Client: Which surface of the ascorbate-specific PTS system EIIA component from Bacillales does my 67-residue minibinder cover?

Target: MLHELITRDTIVLKEEVRNWKEAIQYASEPLLKKGWIEPEYVKAMIHIIETLGPYVVLTPHVAIAHARPDAGVNRLSMSLLRLKKSVSFGRGQEVHLIIILAAIDQKLHLHALSDLSQLLSEEKNIERMIHTEKIEEIEELIHQYSRKQCN

Starting binder: SVIDLFKEVIDIINEIIEALKKLGDKKGVADLIYYRIILFDYPDDEEILRKSRKLMKKKLKEVKAKN

A model of the two together, with the target as the first chain:
Amino acid sequence: MLHELITRDTIVLKEEVRNWKEAIQYASEPLLKKGWIEPEYVKAMIHIIETLGPYVVLTPHVAIAHARPDAGVNRLSMSLLRLKKSVSFGRGQEVHLIIILAAIDQKLHLHALSDLSQLLSEEKNIERMIHTEKIEEIEELIHQYSRKQCN
Amino acid sequence: SVIDLFKEVIDIINEIIEALKKLGDKKGVADLIYYRIILFDYPDDEEILRKSRKLMKKKLKEVKAKN
Repeated sequence: MLHELITRDTIVLKEEVRNWKEAIQYASEPLLKKGWIEPEYVKAMIHIIETLGPYVVLTPHVAIAHARPDAGVNRLSMSLLRLKKSVSFGRGQEVHLIIILAAIDQKLHLHALSDLSQLLSEEKNIERMIHTEKIEEIEELIHQYSRKQCN
Repeated sequence: SVIDLFKEVIDIINEIIEALKKLGDKKGVADLIYYRIILFDYPDDEEILRKSRKLMKKKLKEVKAKN
């Protein structure tokens, strides 16, 4: 369930960051503090983004970062960094929402990714997460899509 | 290169997503976003990427035929 992975403890609200590497570091911080990922996993994600550039931008305003589990994942986890002011991922790709995915294997997170995909398919949801000042509104939206009967 | 193949597949998926948005097919958009997320597990797996390219080219043709 998406709401079990992206929680108040793993949502980070910030005004801005200097660059996309800093975004990945801030997004990773809650997972690092809990010991759910190792610093080497952060380095692995940065390397992938250096290789793929703007192709990590999933849909306008939203990027997802993940690497292979053997790069230092101790527990299936996700985080969400929301930036009020966008950061560039190159080629005119401006991002406000950075999602970290730390998967132990390829099957345990499929329901959460399906929930996430439905949440992100509606631009109004993305705009709401970008502009809200209340972490509770992000939590409520995630819960709404975690219980959707149509998926 | 394999990375170029990955980028090609992502470009096709994005084209499909834009076409589905124009048709108002929200479920289709969600399905393709999901597929795109899954594909990031395999950015250097040539066999999976070649199969994905074939599947996505077929899907693109199908979606464009609905316009």

Consultant: It covers a largely hydrophobic patch of helices and loops. Binder helix 1 lies against target Leu52 and Tyr55, while helix 2 runs from target Glu122 past Leu58 to His66. All structures and outcomes here are predictions from scoring modelled interfaces, not measurements.

Client: What does the first trial, p.Lys7His/p.Lys26Tyr/p.Ala30Leu, do?

Consultant: It is far less likely to bind, by the model. The replaced residues touch target Tyr55, Glu122 and Gln118 respectively. Tyrosine cannot keep the Glu122 salt bridge, and leucine may crowd the interface, but no reliable pose emerges to show this.

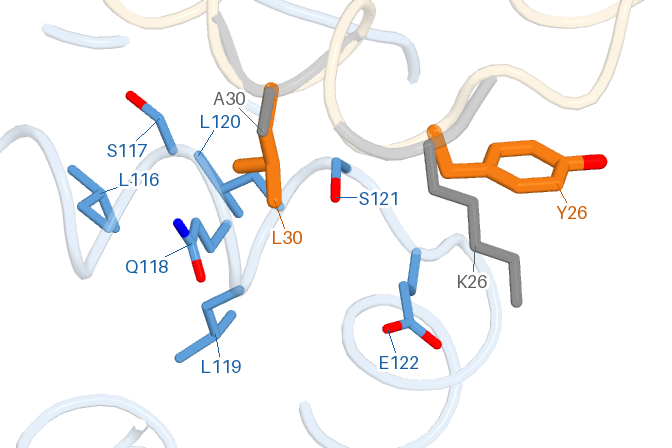
Replacements p.Ala30Leu/p.Lys26Tyr are overlaid on the earlier pose near target Gln118 and Glu122, with old side chains gray, new ones orange and target residues blue. The close-ups each come from a single predicted structure, whose polar contacts are dashed; the description keeps to bonds found in a majority of the models.

Client: And p.Asp11Tyr/p.Arg36Asn?

Consultant: That is predicted to bind worse. Binder Asp11 hydrogen-bonds to target Tyr55, whereas tyrosine makes no lasting contact. Binder Arg36 donates hydrogen bonds to the target backbone at Tyr55, Val57 and Leu58; asparagine, probably too short, only rests against Leu58.

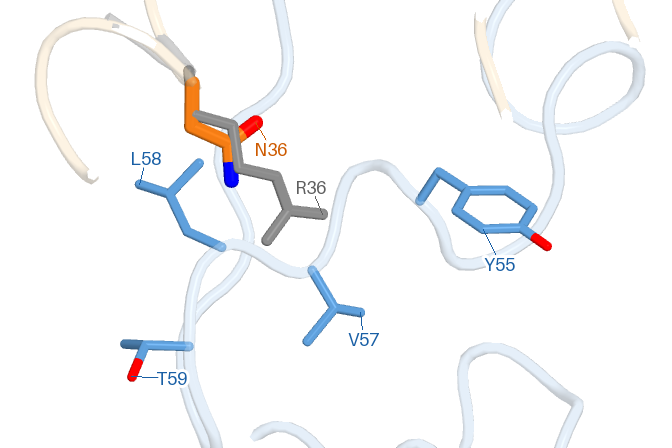
Replacement p.Arg36Asn is shown beside target Tyr55, Val57 and Leu58.

Client: What about p.Val29Ile/p.Ile33Phe?

Consultant: The pair is superior by the score and becomes the parent sequence, the best design so far and the basis for comparison. Binder Ile29 still touches target Ser121. Binder Phe33 keeps isoleucine's contacts with target Leu58, Ser117, Leu120 and Ser121 and adds Thr59, suggesting that the ring fills this hollow more fully.

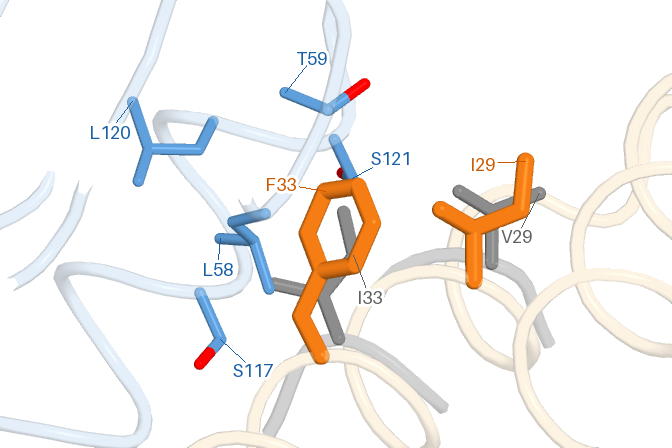
Replacements p.Ile33Phe/p.Val29Ile appear with target Leu58, Thr59, Leu120 and Ser121.

Client: How does p.Arg36Leu/p.Asp41Asn fare?

Consultant: Predicted binding is much worse. Binder Leu36 lies against target Leu58 but cannot supply arginine's hydrogen bonds to the backbone. Binder Asn41 preserves aspartate's bond to target His66, so suspicion falls mainly on position 36.

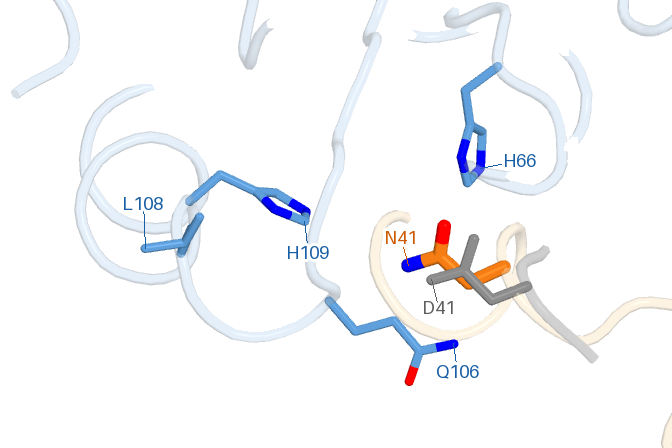
Replacement p.Asp41Asn is drawn near target His66 and Gln106.

Client: And p.Ile3Trp/p.Asp41Thr?

Consultant: By the score, it is inferior. Binder Trp3 adds target Leu52 to the Thr51 contact, and Thr41 still bonds to target His66, now through backbone. Binder Lys21 loses its salt bridge to target Glu123, however, which may outweigh the added packing.

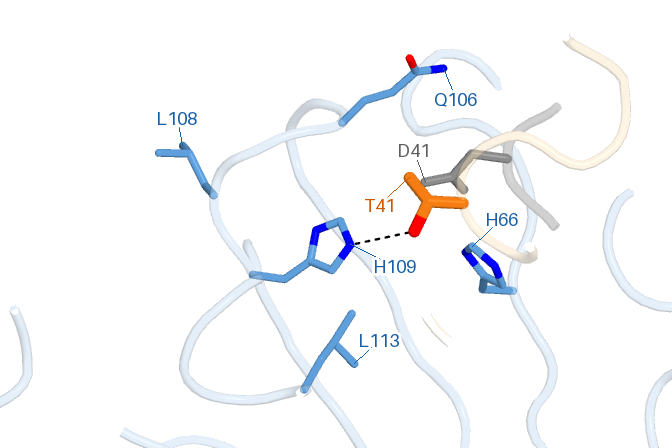
Replacement p.Asp41Thr is shown with target His66 and Gln106.

Client: What happens with p.Phe33Val/p.Arg36Met?

Consultant: The model makes binding far less likely. Of the target residues around binder Phe33, the small valine reaches only Ser117. Binder Met36 touches target Leu58 without arginine's hydrogen bonds. Either loss could be responsible.

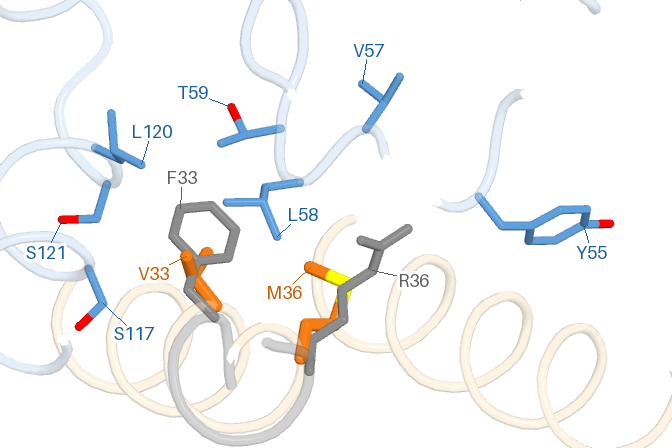
Replacements p.Phe33Val/p.Arg36Met appear beside target Tyr55, Leu58 and Ser117.

Client: Consider p.Phe6Glu/p.Lys21Pro/p.Asp41Pro.

Consultant: It is greatly inferior by the score. In the parent sequence these positions meet target Leu52, Glu123 and His66; the variant has no trustworthy placement. A charge facing leucine and two prolines in helices are all plausible liabilities.

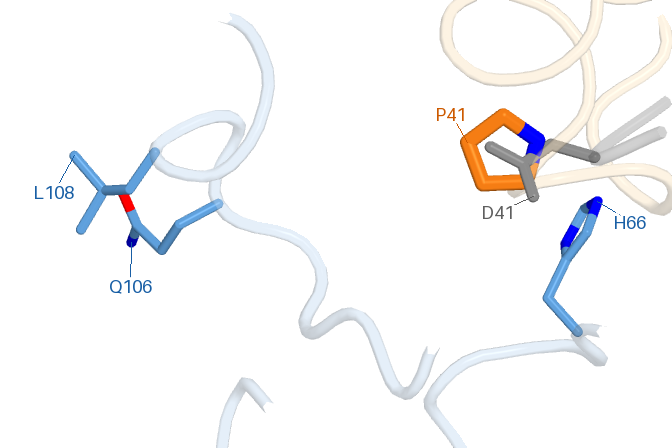
Replacement p.Asp41Pro is drawn near target His66 and Gln106.

Client: What about p.Tyr34Val/p.Ile38Gln?

Consultant: This one is predicted to bind better, and both replacements enter the parent sequence. Binder Val34 touches target Ser114, where tyrosine meets Leu110, Leu113 and Ser117. Binder position 38 shifts from target Leu113 to Leu110. Less bulk at 34 may help helix 2 settle, although the contacts give no clear explanation.

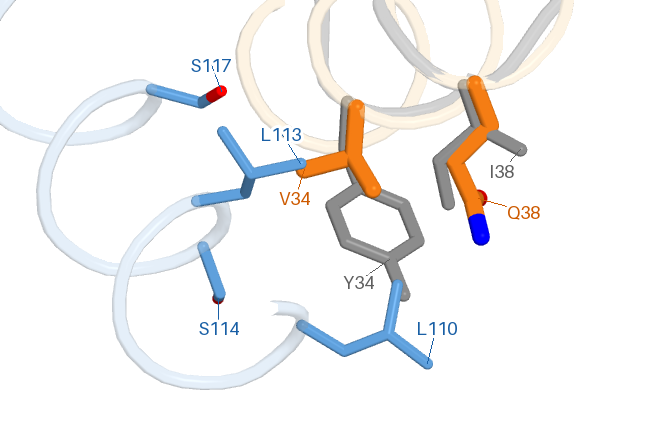
Replacements p.Tyr34Val/p.Ile38Gln are shown with target Leu110, Leu113 and Ser114.

Client: And p.Lys26Asn/p.Ile37Trp/p.Asp41Ser?

Consultant: It is much less likely to bind, by the model. Neutral Asn26 forfeits the salt bridge to target Glu122. Binder Trp37 reaches target Leu116 but loses isoleucine's contacts with Leu58 and His66, perhaps through excess bulk. Binder Ser41, like the aspartate here, only grazes the target.

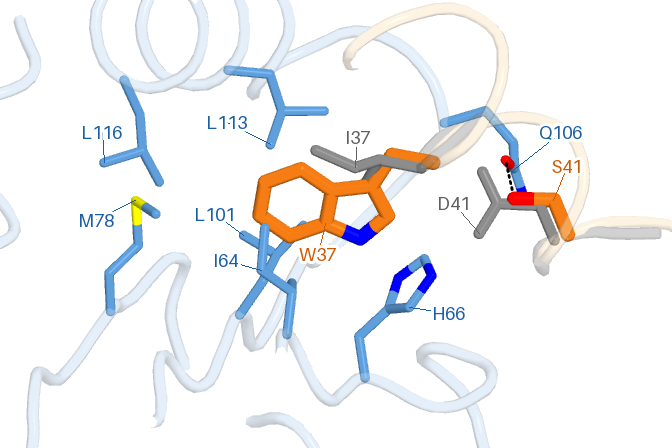
Replacements p.Ile37Trp/p.Asp41Ser appear among target Ile64, His66, Leu113 and Leu116.

Client: How about p.Ile3Met/p.Lys21Asn/p.Tyr42Trp?

Consultant: The score rates it far inferior. Binder Met3 gains target Leu52, and Trp42 trades a faint Gln106 contact for packing against target Arg68. But Asn21 drops the bridge to target Glu123, and binder residues 26, 29 and 30 lose packing, suggesting that this end loosens.

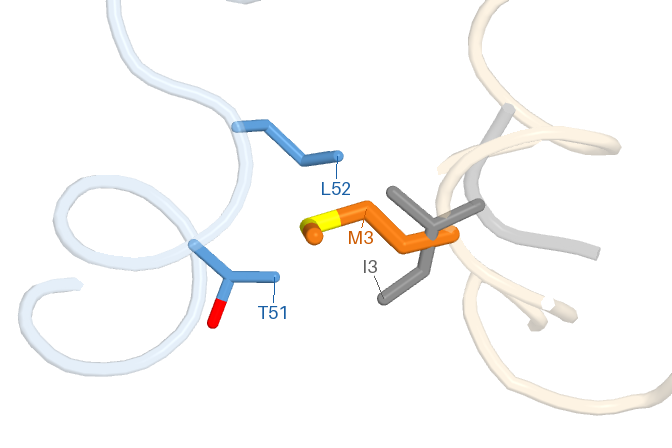
Replacement p.Ile3Met is drawn beside target Thr51 and Leu52.

Client: What does p.Phe40Tyr/p.Asp41Asn give?

Consultant: Worse predicted binding. Binder Tyr40 gains hydrogen bonds to the target backbone at Tyr55 and Val56 but loses phenylalanine's contact with Leu52. Position 41 remains marginal, so the hydroxyl may be a poor fit for this hydrophobic spot.

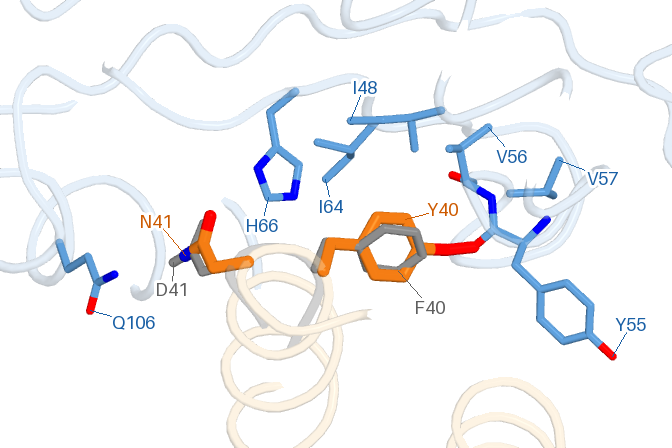
Replacements p.Phe40Tyr/p.Asp41Asn are shown near target Tyr55, Val56 and His66.

Client: And p.Lys21Arg/p.Phe33Leu/p.Asp41Gly?

Consultant: That variant is predicted to bind far worse. Binder Arg21 keeps the charge but not the bridge to target Glu123. Binder Leu33 retains only target Leu58 and Ser117 from the ring's contacts. Glycine at 41 removes little contact but may destabilize the helix.

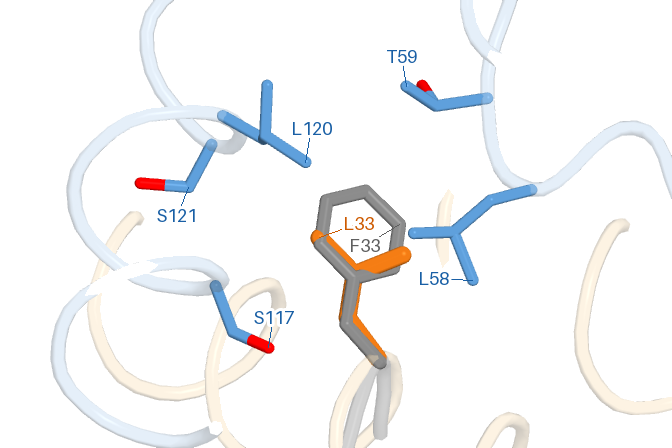
Replacement p.Phe33Leu appears with target Leu58, Ser117 and Leu120.

Client: What of p.Val34Ala/p.Gln38Ile/p.Leu55Lys?

Consultant: Binding is less likely, by the model. Binder Ala34 exchanges packing on target Ser114 for a backbone hydrogen bond to Ser117, while Ile38 adds target Leu113 to Leu110. Binder position 55, in helix 3, stays off the interface. These contacts leave the decline unexplained.

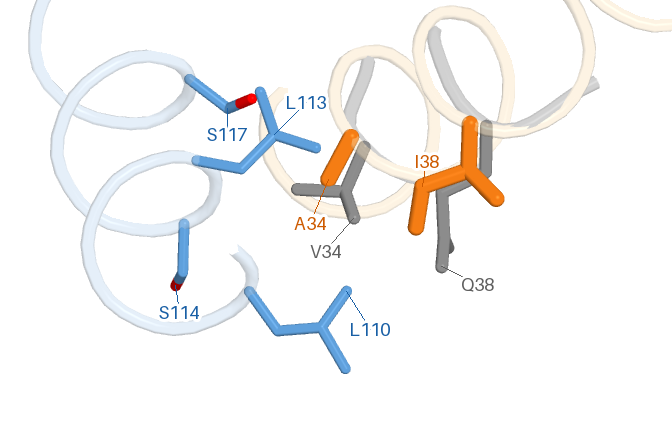
Replacements p.Val34Ala/p.Gln38Ile are drawn beside target Leu110, Leu113, Ser114 and Ser117.

Client: And p.Leu20Tyr/p.Ile48Ala?

Consultant: The score is essentially unchanged, and the parent sequence stays. These binder positions, in helices 1 and 3, have no persistent target contact before or after, which probably explains the tolerance.

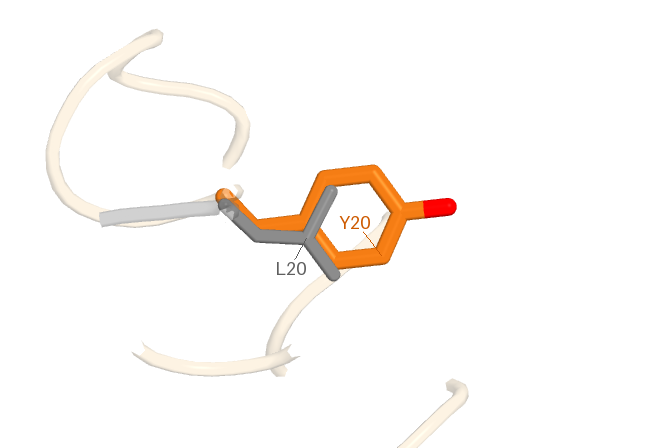
Replacement p.Leu20Tyr is shown with no target residue close enough to draw.

Client: How does p.Asp11Ala/p.Lys21Ile do?

Consultant: Far worse binding is predicted. Binder Ala11 gives up the hydrogen bond and packing with target Tyr55, and Ile21 gives up the Glu123 salt bridge. Neither nonpolar side chain finds a substitute contact, so both losses may count.

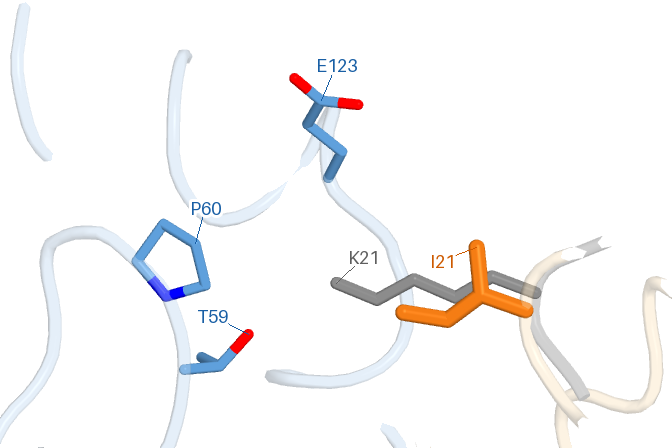
Replacement p.Lys21Ile appears near target Thr59, Pro60 and Glu123.

Client: What about p.Lys21Tyr/p.Val34His?

Consultant: By the score, it is markedly inferior. Binder Tyr21 merely brushes target Glu123 instead of pairing charges with it. Binder His34 adds target Leu113 and Ser117 to valine's Ser114 contact, but Ile37 loses packing against target His66. The missing bridge or the renewed bulk could be the cause.

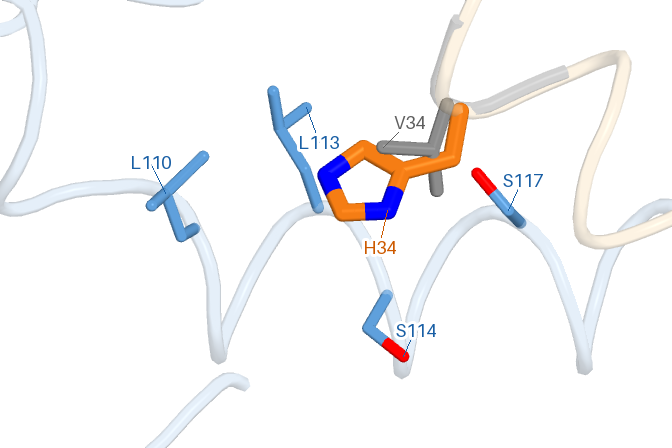
Replacement p.Val34His is drawn with target Leu113, Ser114 and Ser117.

Client: And p.Ile16Val/p.Pro43Arg/p.Ile48Ala?

Consultant: It is more likely to bind, by the model, and all three join the parent sequence. Binder Arg43, in the loop after helix 2, packs against target Ile48, where proline has no stable contact. Binder positions 16 and 48 remain off the interface. Arginine's long reach is a plausible reason, though no trial isolates it.

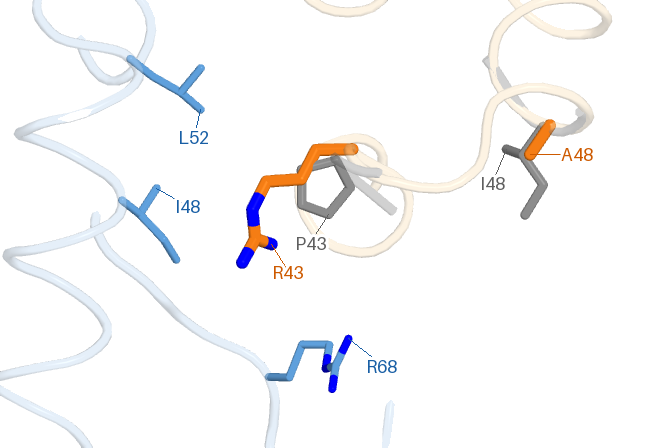
Replacements p.Pro43Arg/p.Ile48Ala are shown with target Ile48, Leu52 and Arg68.

Client: What does p.Phe6Tyr/p.Ile29Phe/p.Phe40Tyr do?

Consultant: It is predicted to bind much worse. Binder Tyr6 keeps target Leu52, and Tyr40 swaps target Val56 for Ala67. Binder Phe29 adds target Thr59 to Ser121, while Phe33 loses both, as though the neighbouring rings compete for space.

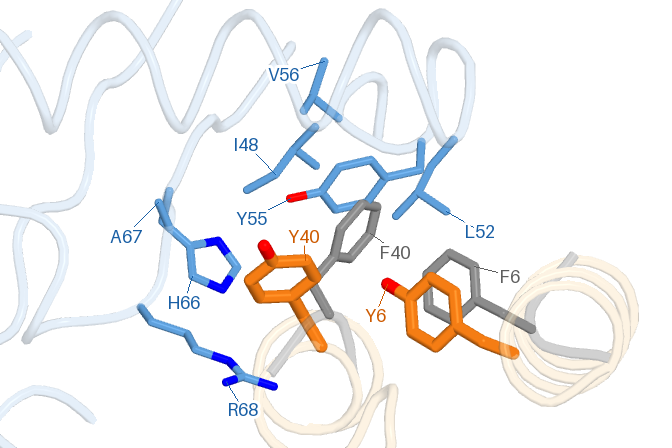
Replacements p.Phe40Tyr/p.Phe6Tyr appear beside target Leu52, Val56, His66 and Ala67.

Client: Which design is best overall?

Consultant: The one carrying p.Ile16Val/p.Val29Ile/p.Ile33Phe/p.Tyr34Val/p.Ile38Gln/p.Pro43Arg/p.Ile48Ala. It is predicted to bind far better than the start, with a confidently modelled interface.

Final binder: SVIDLFKEVIDIINEVIEALKKLGDKKGIADLFVYRIQLFDYRDDEEALRKSRKLMKKKLKEVKAKN

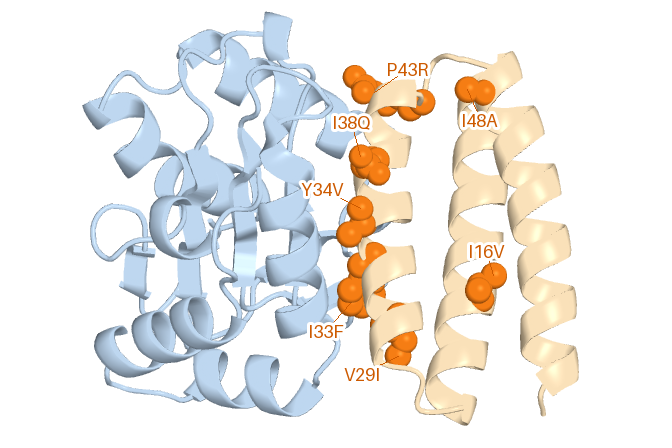
The whole final complex shows the target in pale blue and the binder in pale orange, with side chains that differ from the start as orange spheres.

Client: So what does this target want from a binder?

Consultant: The predictions favor a hydrophobic face on helix 2: binder Phe33 between target Leu58 and Leu120, Ile37 against Leu58, Ile64 and Leu113, and Phe40 against Leu52, Val56 and His66. Modest side chains suit binder positions 29, 30 and 34, while Ile3, Phe6 and Ile10 cover target Leu52 and Tyr55.

They also favor binder Arg36 bonding to the target backbone, Asp11 to Tyr55, Asp41 to His66 and Lys26 to Glu122, with Arg43 reaching target Ile48. Every variant replacing binder Lys21 is predicted to bind far worse, although its bridge to target Glu123 is not among the final design's contacts.

The predictions argue against shrinking binder position 33, replacing Arg36, putting large rings at 29 or 37, adding a hydroxyl at 40, or placing prolines within helices. Because replacements always come in groups, each single-position preference remains an inference.